The starting design is a 70-residue helical minibinder that lays its first and third helices against a mostly helical patch of a DUF222 domain-containing protein from Micromonosporaceae. Structures and outcomes here all come from a structure prediction model, so real binding may differ.

Target: MTYLRGEALMPANVLHQPRVAFDAARTLVDVCAADDIFAWYGDQLAAVLGPSYQRDLLATRTELTRSQRVDIRNIETGKWRVKLEDVLRTRADIAERLHHLTQSATTRLARE

Starting binder: MSELEILVQKFKVLQDLYLDYEGKDKDYLKFLRKSLRKVYKKIEKNYKKELDKYVKASMDDMIDMIDEED

The predicted pose of the binder on its target:
Amino acid sequence: MTYLRGEALMPANVLHQPRVAFDAARTLVDVCAADDIFAWYGDQLAAVLGPSYQRDLLATRTELTRSQRVDIRNIETGKWRVKLEDVLRTRADIAERLHHLTQSATTRLARE
Amino acid sequence: MSELEILVQKFKVLQDLYLDYEGKDKDYLKFLRKSLRKVYKKIEKNYKKELDKYVKASMDDMIDMIDEED
Repeated sequence: MTYLRGEALMPANVLHQPRVAFDAARTLVDVCAADDIFAWYGDQLAAVLGPSYQRDLLATRTELTRSQRVDIRNIETGKWRVKLEDVLRTRADIAERLHHLTQSATTRLARE
Repeated sequence: MSELEILVQKFKVLQDLYLDYEGKDKDYLKFLRKSLRKVYKKIEKNYKKELDKYVKASMDDMIDMIDEED
């Protein structure tokens, strides 16, 4: 097979994957407050990562609602960033699917 | 708000600006990286043990990412 794209003009995909985890974690926590897209996002997240991630998402939404900590959003975002980077480290093949889900969720969040 | 809460919020704002920036202004990117490092260093110096472990891990990873991209 040929490797005809060999120019070093583009950054390595490594830079893309860490940004995927940061972007997904920020968006996920925002989705927890968006009643109109939460169920859709949860189903999509389960499709990409598995049903345990949908259960974890429900737990995050509950914690965001019940917690009295002023920094709870930062804590939950950090938890998800770590969780998502860990899964991407072992299942790098899902990075593009997670990125596309994040873009779709961001678009839906922007709708008033 | 405590000083730690203010610094964590400042880090979050700078982090969002960095992640959202799609332009090519190298001086602006260097300014954001420097600003992130400065806030991180103050947090680490003064509040290392008070910071939530997940927030700290995320900040550590952000610093690693900006160093790699610099």

Binder residues Q15, L19, M62 and M65 gather around the target's F22. Beside them, the binder's D16 and D20 form salt bridges with target R26, its E69 with R19, and its D61 with R81. Further along, binder V8, D52, Y54 and V55 cover the target helix running from N74 to K79. Each variant is compared with the baseline, the best design up to that point.

The first variant, M65F, ranks far lower than the starting design. In helix 3 of the binder, M65 lies across the target's P18, R19 and F22, but with phenylalanine the model finds no reliable pose. Both side chains are hydrophobic, so shape is the likely problem: methionine can bend along an uneven surface where a rigid ring cannot.

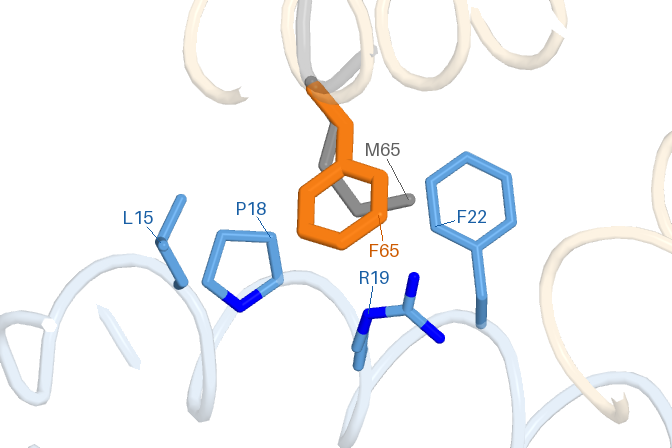
M65F overlaid on the baseline pose, with the old side chain gray, the new one orange and target L15, P18, R19 and F22 blue. The close-ups each come from a single predicted structure, whose polar contacts are dashed; the discussion ignores those that don't recur across predictions.

With L19A, predicted binding is much weaker. The binder's L19, in helix 1, rests against target F22 and R26, and the alanine version has no convincing placement. A methyl group probably leaves too much of the ring and the arginine's hydrocarbon stem uncovered.

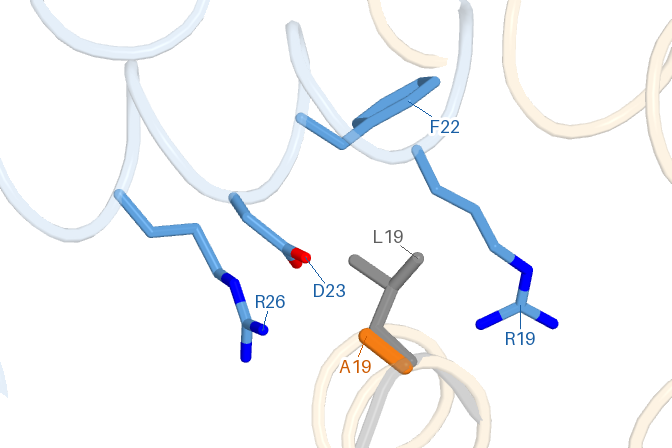
L19A superimposed on the baseline pose, beside target R19, F22, D23 and R26.

L19K, at the same position, ranks far worse and leaves the docking uncertain. Lysine has the length to reach the target, but it lacks leucine's branched hydrophobic end and would bring a positive charge near target R26. Either could explain the loss.

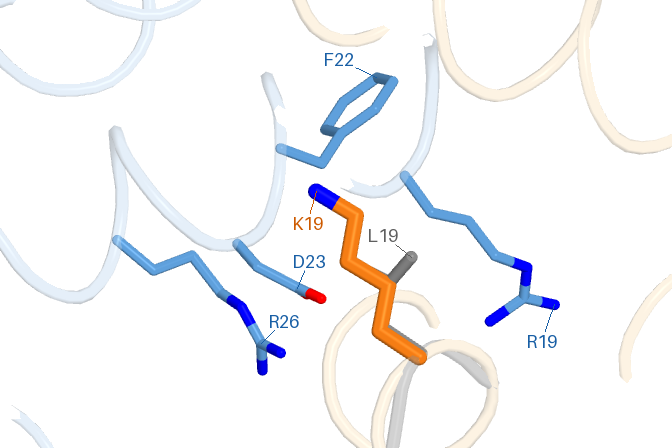
L19K overlaid on the baseline pose near target R19, F22, D23 and R26.

M62R is predicted to bind far more weakly. The methionine, in helix 3, touches target F22, whereas the arginine variant settles into no dependable pose. Arginine can stack on aromatic rings, but burying its charge on a face that already holds target R26 and R81 is presumably too costly.

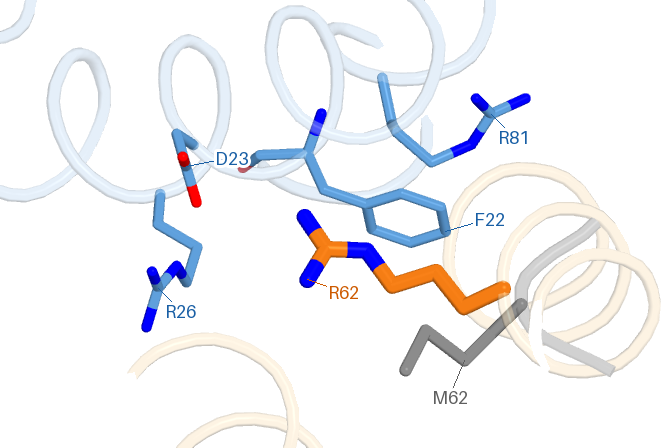
M62R placed on the baseline pose, with target F22, D23, R26 and R81.

Putting S58Y into helix 3 makes the design rank much lower. The small serine only grazes target F22, G78 and R81, and with tyrosine the complex is no longer predicted with confidence. A light contact need not mean spare room, and the ring may simply hold the helices apart.

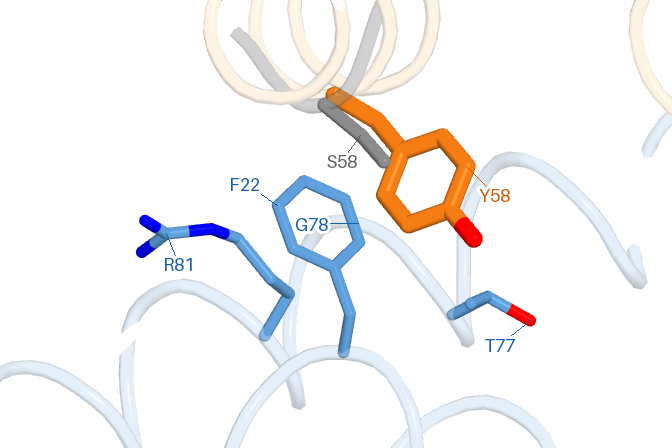
S58Y with target F22, T77, G78 and R81.

Y54P ranks far worse. Near the start of helix 3, the binder's Y54 covers target G78 and K79, a natural place for a flat ring because glycine leaves the helix surface open. The proline variant cannot be placed reliably, perhaps because it gives up that coverage and also constrains the backbone.

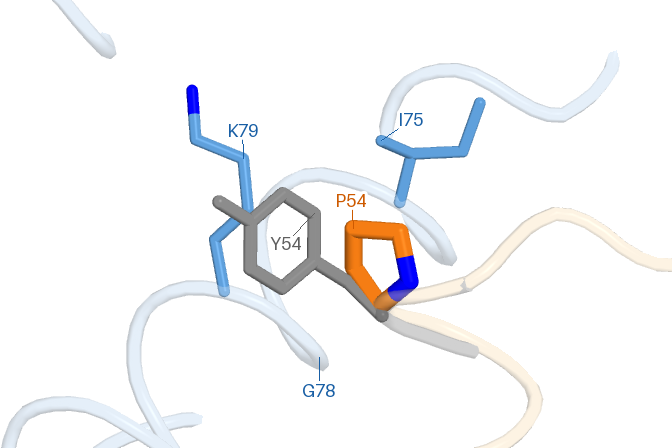
Y54P superimposed on the baseline pose by target I75, G78 and K79.

M62F is predicted to bind better and becomes the baseline. Binder position 62 still sits against target F22, now ring to ring, while the binder's Q15 loses its contact with that residue. The substitution adds no new partner, so the gain plausibly comes from a better fit between two aromatic side chains.

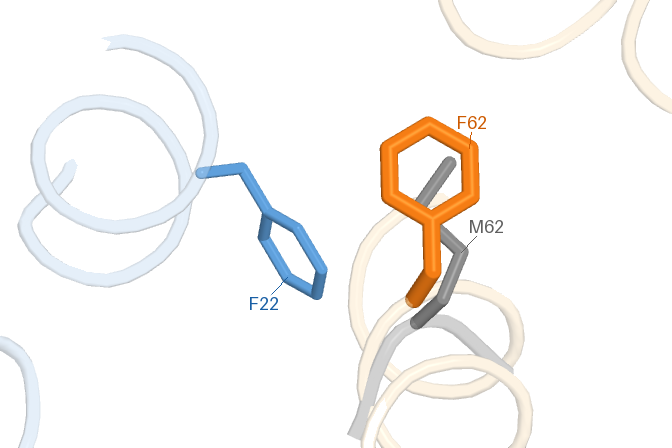
M62F next to target F22.

Repeated with F62 in place, M65F ranks far below the baseline. Methionine still spans target P18, R19 and F22, and replacing it again leaves no trustworthy pose. Positions 62 and 65 face the same target ring, yet apparently only the first has space for phenylalanine.

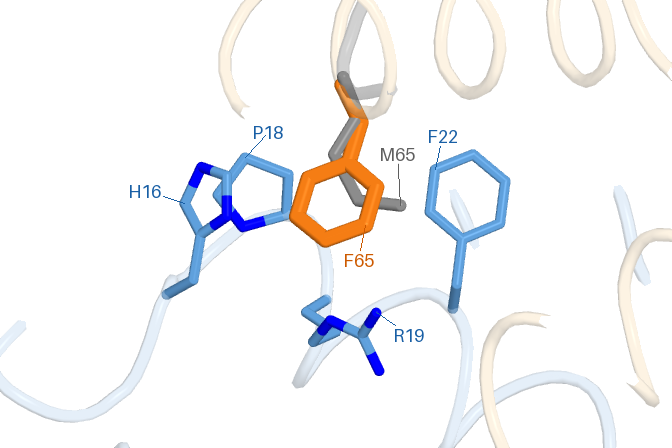
M65F overlaid on the baseline pose, with target H16, P18, R19 and F22.

For V55S, predicted binding is far weaker. The binder's V55, in helix 3, nestles against target N74 and I75, and the model cannot dock the serine version with any certainty. Serine is smaller and polar, which likely makes it a poor partner for the isoleucine.

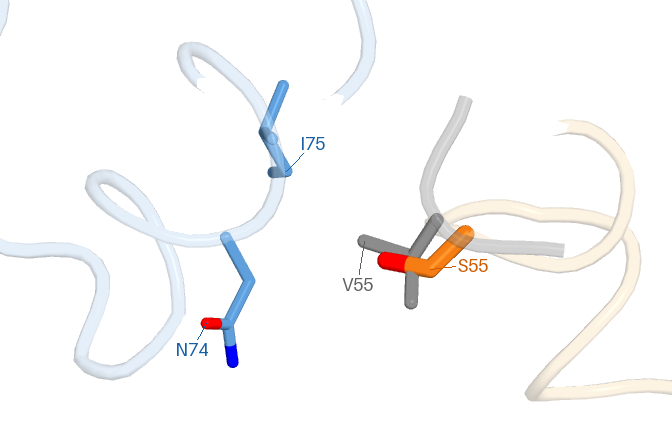
V55S placed on the baseline pose beside target N74 and I75.

D16S ranks much worse. The aspartate in helix 1 forms a salt bridge with target R26, and without it the binding mode becomes unclear. Binder D20 is still available to the same arginine, which suggests that one acid does not cover for the other.

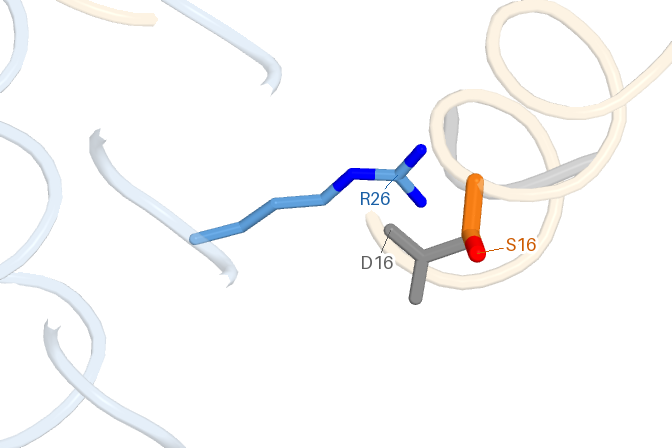
D16S superimposed on the baseline pose near target R26.

The E69S variant is predicted to bind much more weakly. In the baseline, this glutamate at the end of helix 3 pairs with target R19 and also touches and hydrogen-bonds to H16. Serine yields no reliable complex, probably because it has neither the charge nor the reach to tie down this end of the helix.

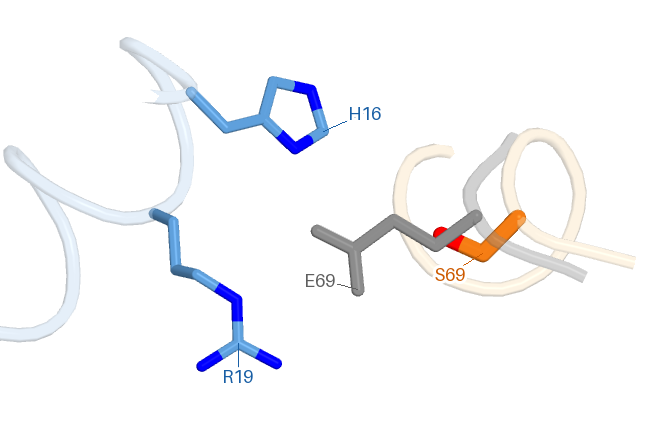
E69S overlaid on the baseline pose with target H16 and R19.

D61S ranks about level with the baseline and is not carried forward. The binder's D61, in helix 3, leans on target R81 and makes a salt bridge with it. Serine instead hydrogen-bonds to target R81 and E85 and touches F22. These contacts may make up for the lost ion pair, especially as an acid here has to sit close to the negative E85.

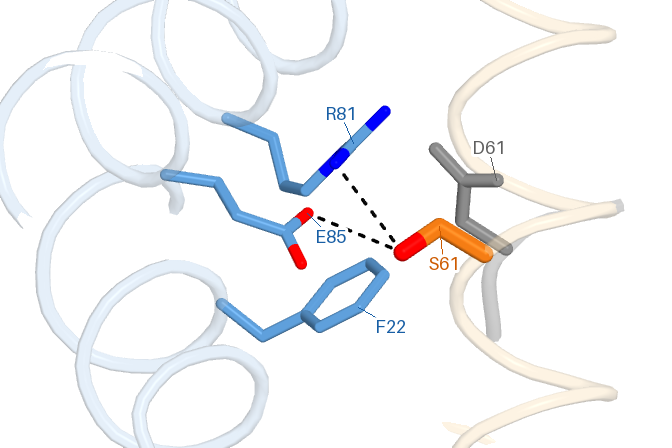
D61S among target F22, R81 and E85.

Y54D ranks far lower. The tyrosine's contact with target G78 and K79 gives way to an uncertain pose, even though aspartate might in principle pair with the lysine. Together with the proline result, this suggests that the site needs a broad packing surface more than a complementary charge.

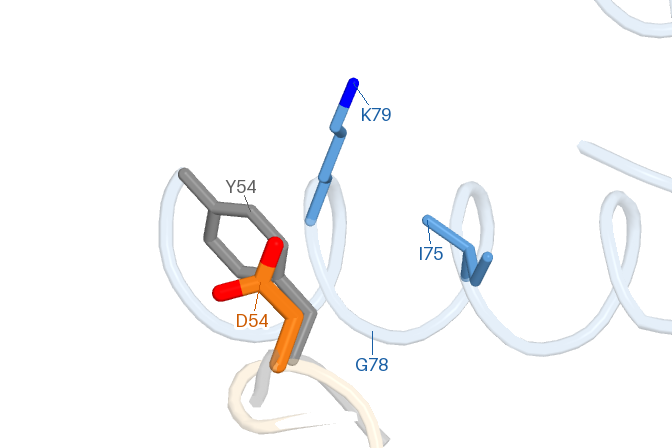
Y54D placed on the baseline pose by target I75, G78 and K79.

With F62D, the design is predicted to bind far worse. The binder ring that meets target F22 is gone, and no convincing arrangement remains. Aspartate and arginine both fare badly here, so the position seems to need a nonpolar side chain, with neither sign of charge a substitute.

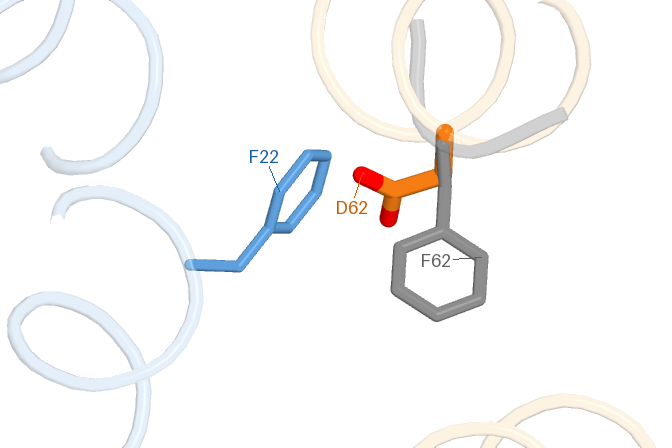
F62D superimposed on the baseline pose next to target F22.

Y18D ranks far higher and is the new baseline, now M62F+Y18D. In helix 1, the binder's Y18 merely rests against target R19, while aspartate forms a salt bridge with it and a hydrogen bond involving the backbone. Binder M65 also gains a contact with target H16. The short acid probably holds the arginine more precisely than the ring does, enough to outweigh a new close approach between the binder's R33 and the equally positive R19.

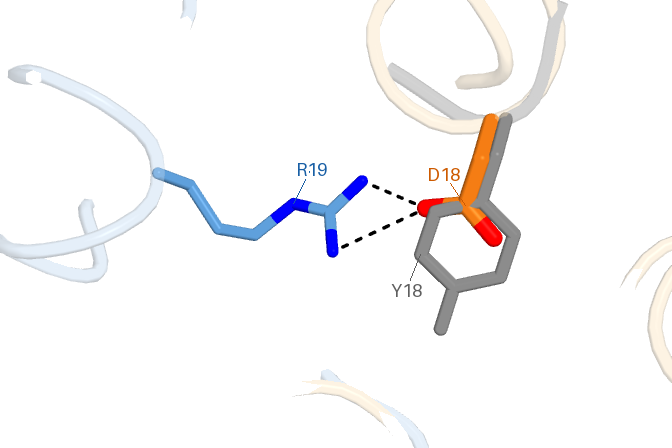
Y18D and target R19, with the old binder overlaid on the new pose.

On this baseline, L19V makes predicted binding much weaker. Leucine reaches both target F22 and R26, but the valine variant has no dependable placement. Valine is hydrophobic too, though shorter and less comfortable in a helix. With alanine and lysine also faring poorly, leucine's particular length and shape appear to matter.

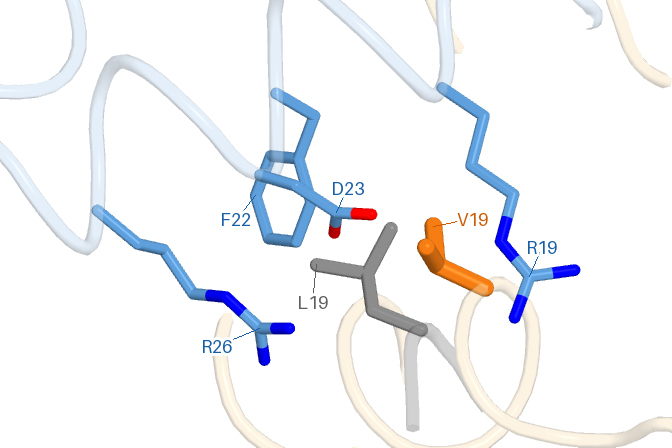
L19V with target R19, F22, D23 and R26.

V55S, tried again with D18 present, ranks far worse. As before, swapping out the valine that touches target N74 and I75 leaves the model unsure of the complex. The added salt bridge at the other end of the site does not seem to make this hydrophobic contact dispensable.

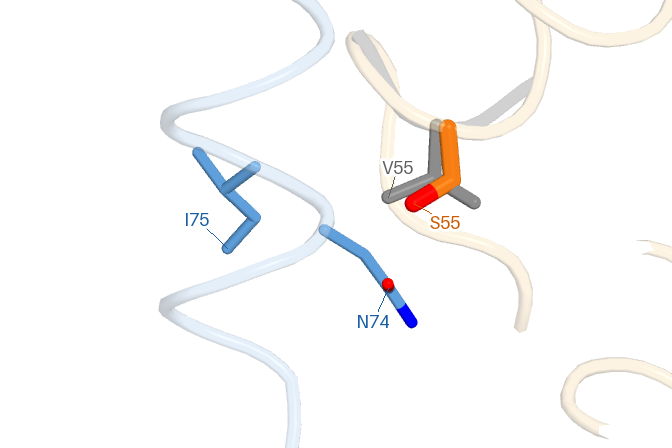
V55S overlaid on the baseline pose near target N74 and I75.

The reversion F62M ranks much lower, so F62 stays. Methionine still touches target F22, and binder Q15 and D61 both pick up contacts with that ring, but binder D18 loses its backbone hydrogen bond with target R19. The added contacts do not explain the drop. Perhaps phenylalanine seats the binder in a way that also helps D18.

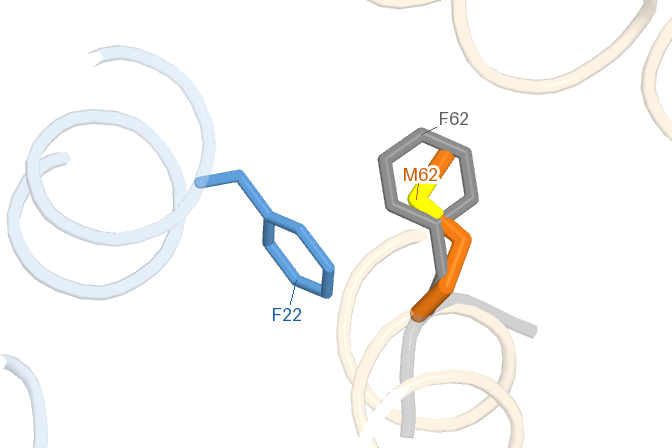
F62M beside target F22.

The best design overall is M62F+Y18D, which ranks far higher than the start and has a confidently predicted interface.

Final binder: MSELEILVQKFKVLQDLDLDYEGKDKDYLKFLRKSLRKVYKKIEKNYKKELDKYVKASMDDFIDMIDEED

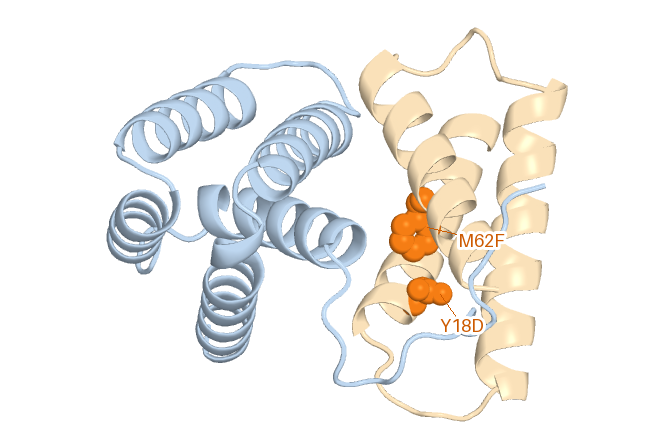
The whole final complex, with the target pale blue, the binder pale orange and the side chains changed by Y18D and M62F as orange spheres.

For this target, the predictions favor a closely fitted hydrophobic cluster around its F22: leucine at binder position 19, phenylalanine at 62 and flexible methionine at 65. Hydrophobicity alone is not enough, since valine at 19 and phenylalanine at 65 both rank far worse. Charged side chains at 19 or 62 are disfavored, as are alanine at 19 and a bulky tyrosine in place of the small S58.

Around that cluster, the predictions favor acids facing the target's arginines. Binder D18 and E69 hold R19, with E69 also reaching H16, and binder D16 holds R26, alongside the untested D20. Serine is a poor replacement at 16 or 69. The salt bridge from binder D61 to target R81 looks more negotiable, since a hydrogen-bonding serine does about as well.

Along the target's N74 to K79 stretch, the model prefers the broad ring of binder Y54 over G78 and K79, and the compact hydrophobic V55 against N74 and I75. Proline or aspartate at 54 and serine at 55 are the changes to avoid there.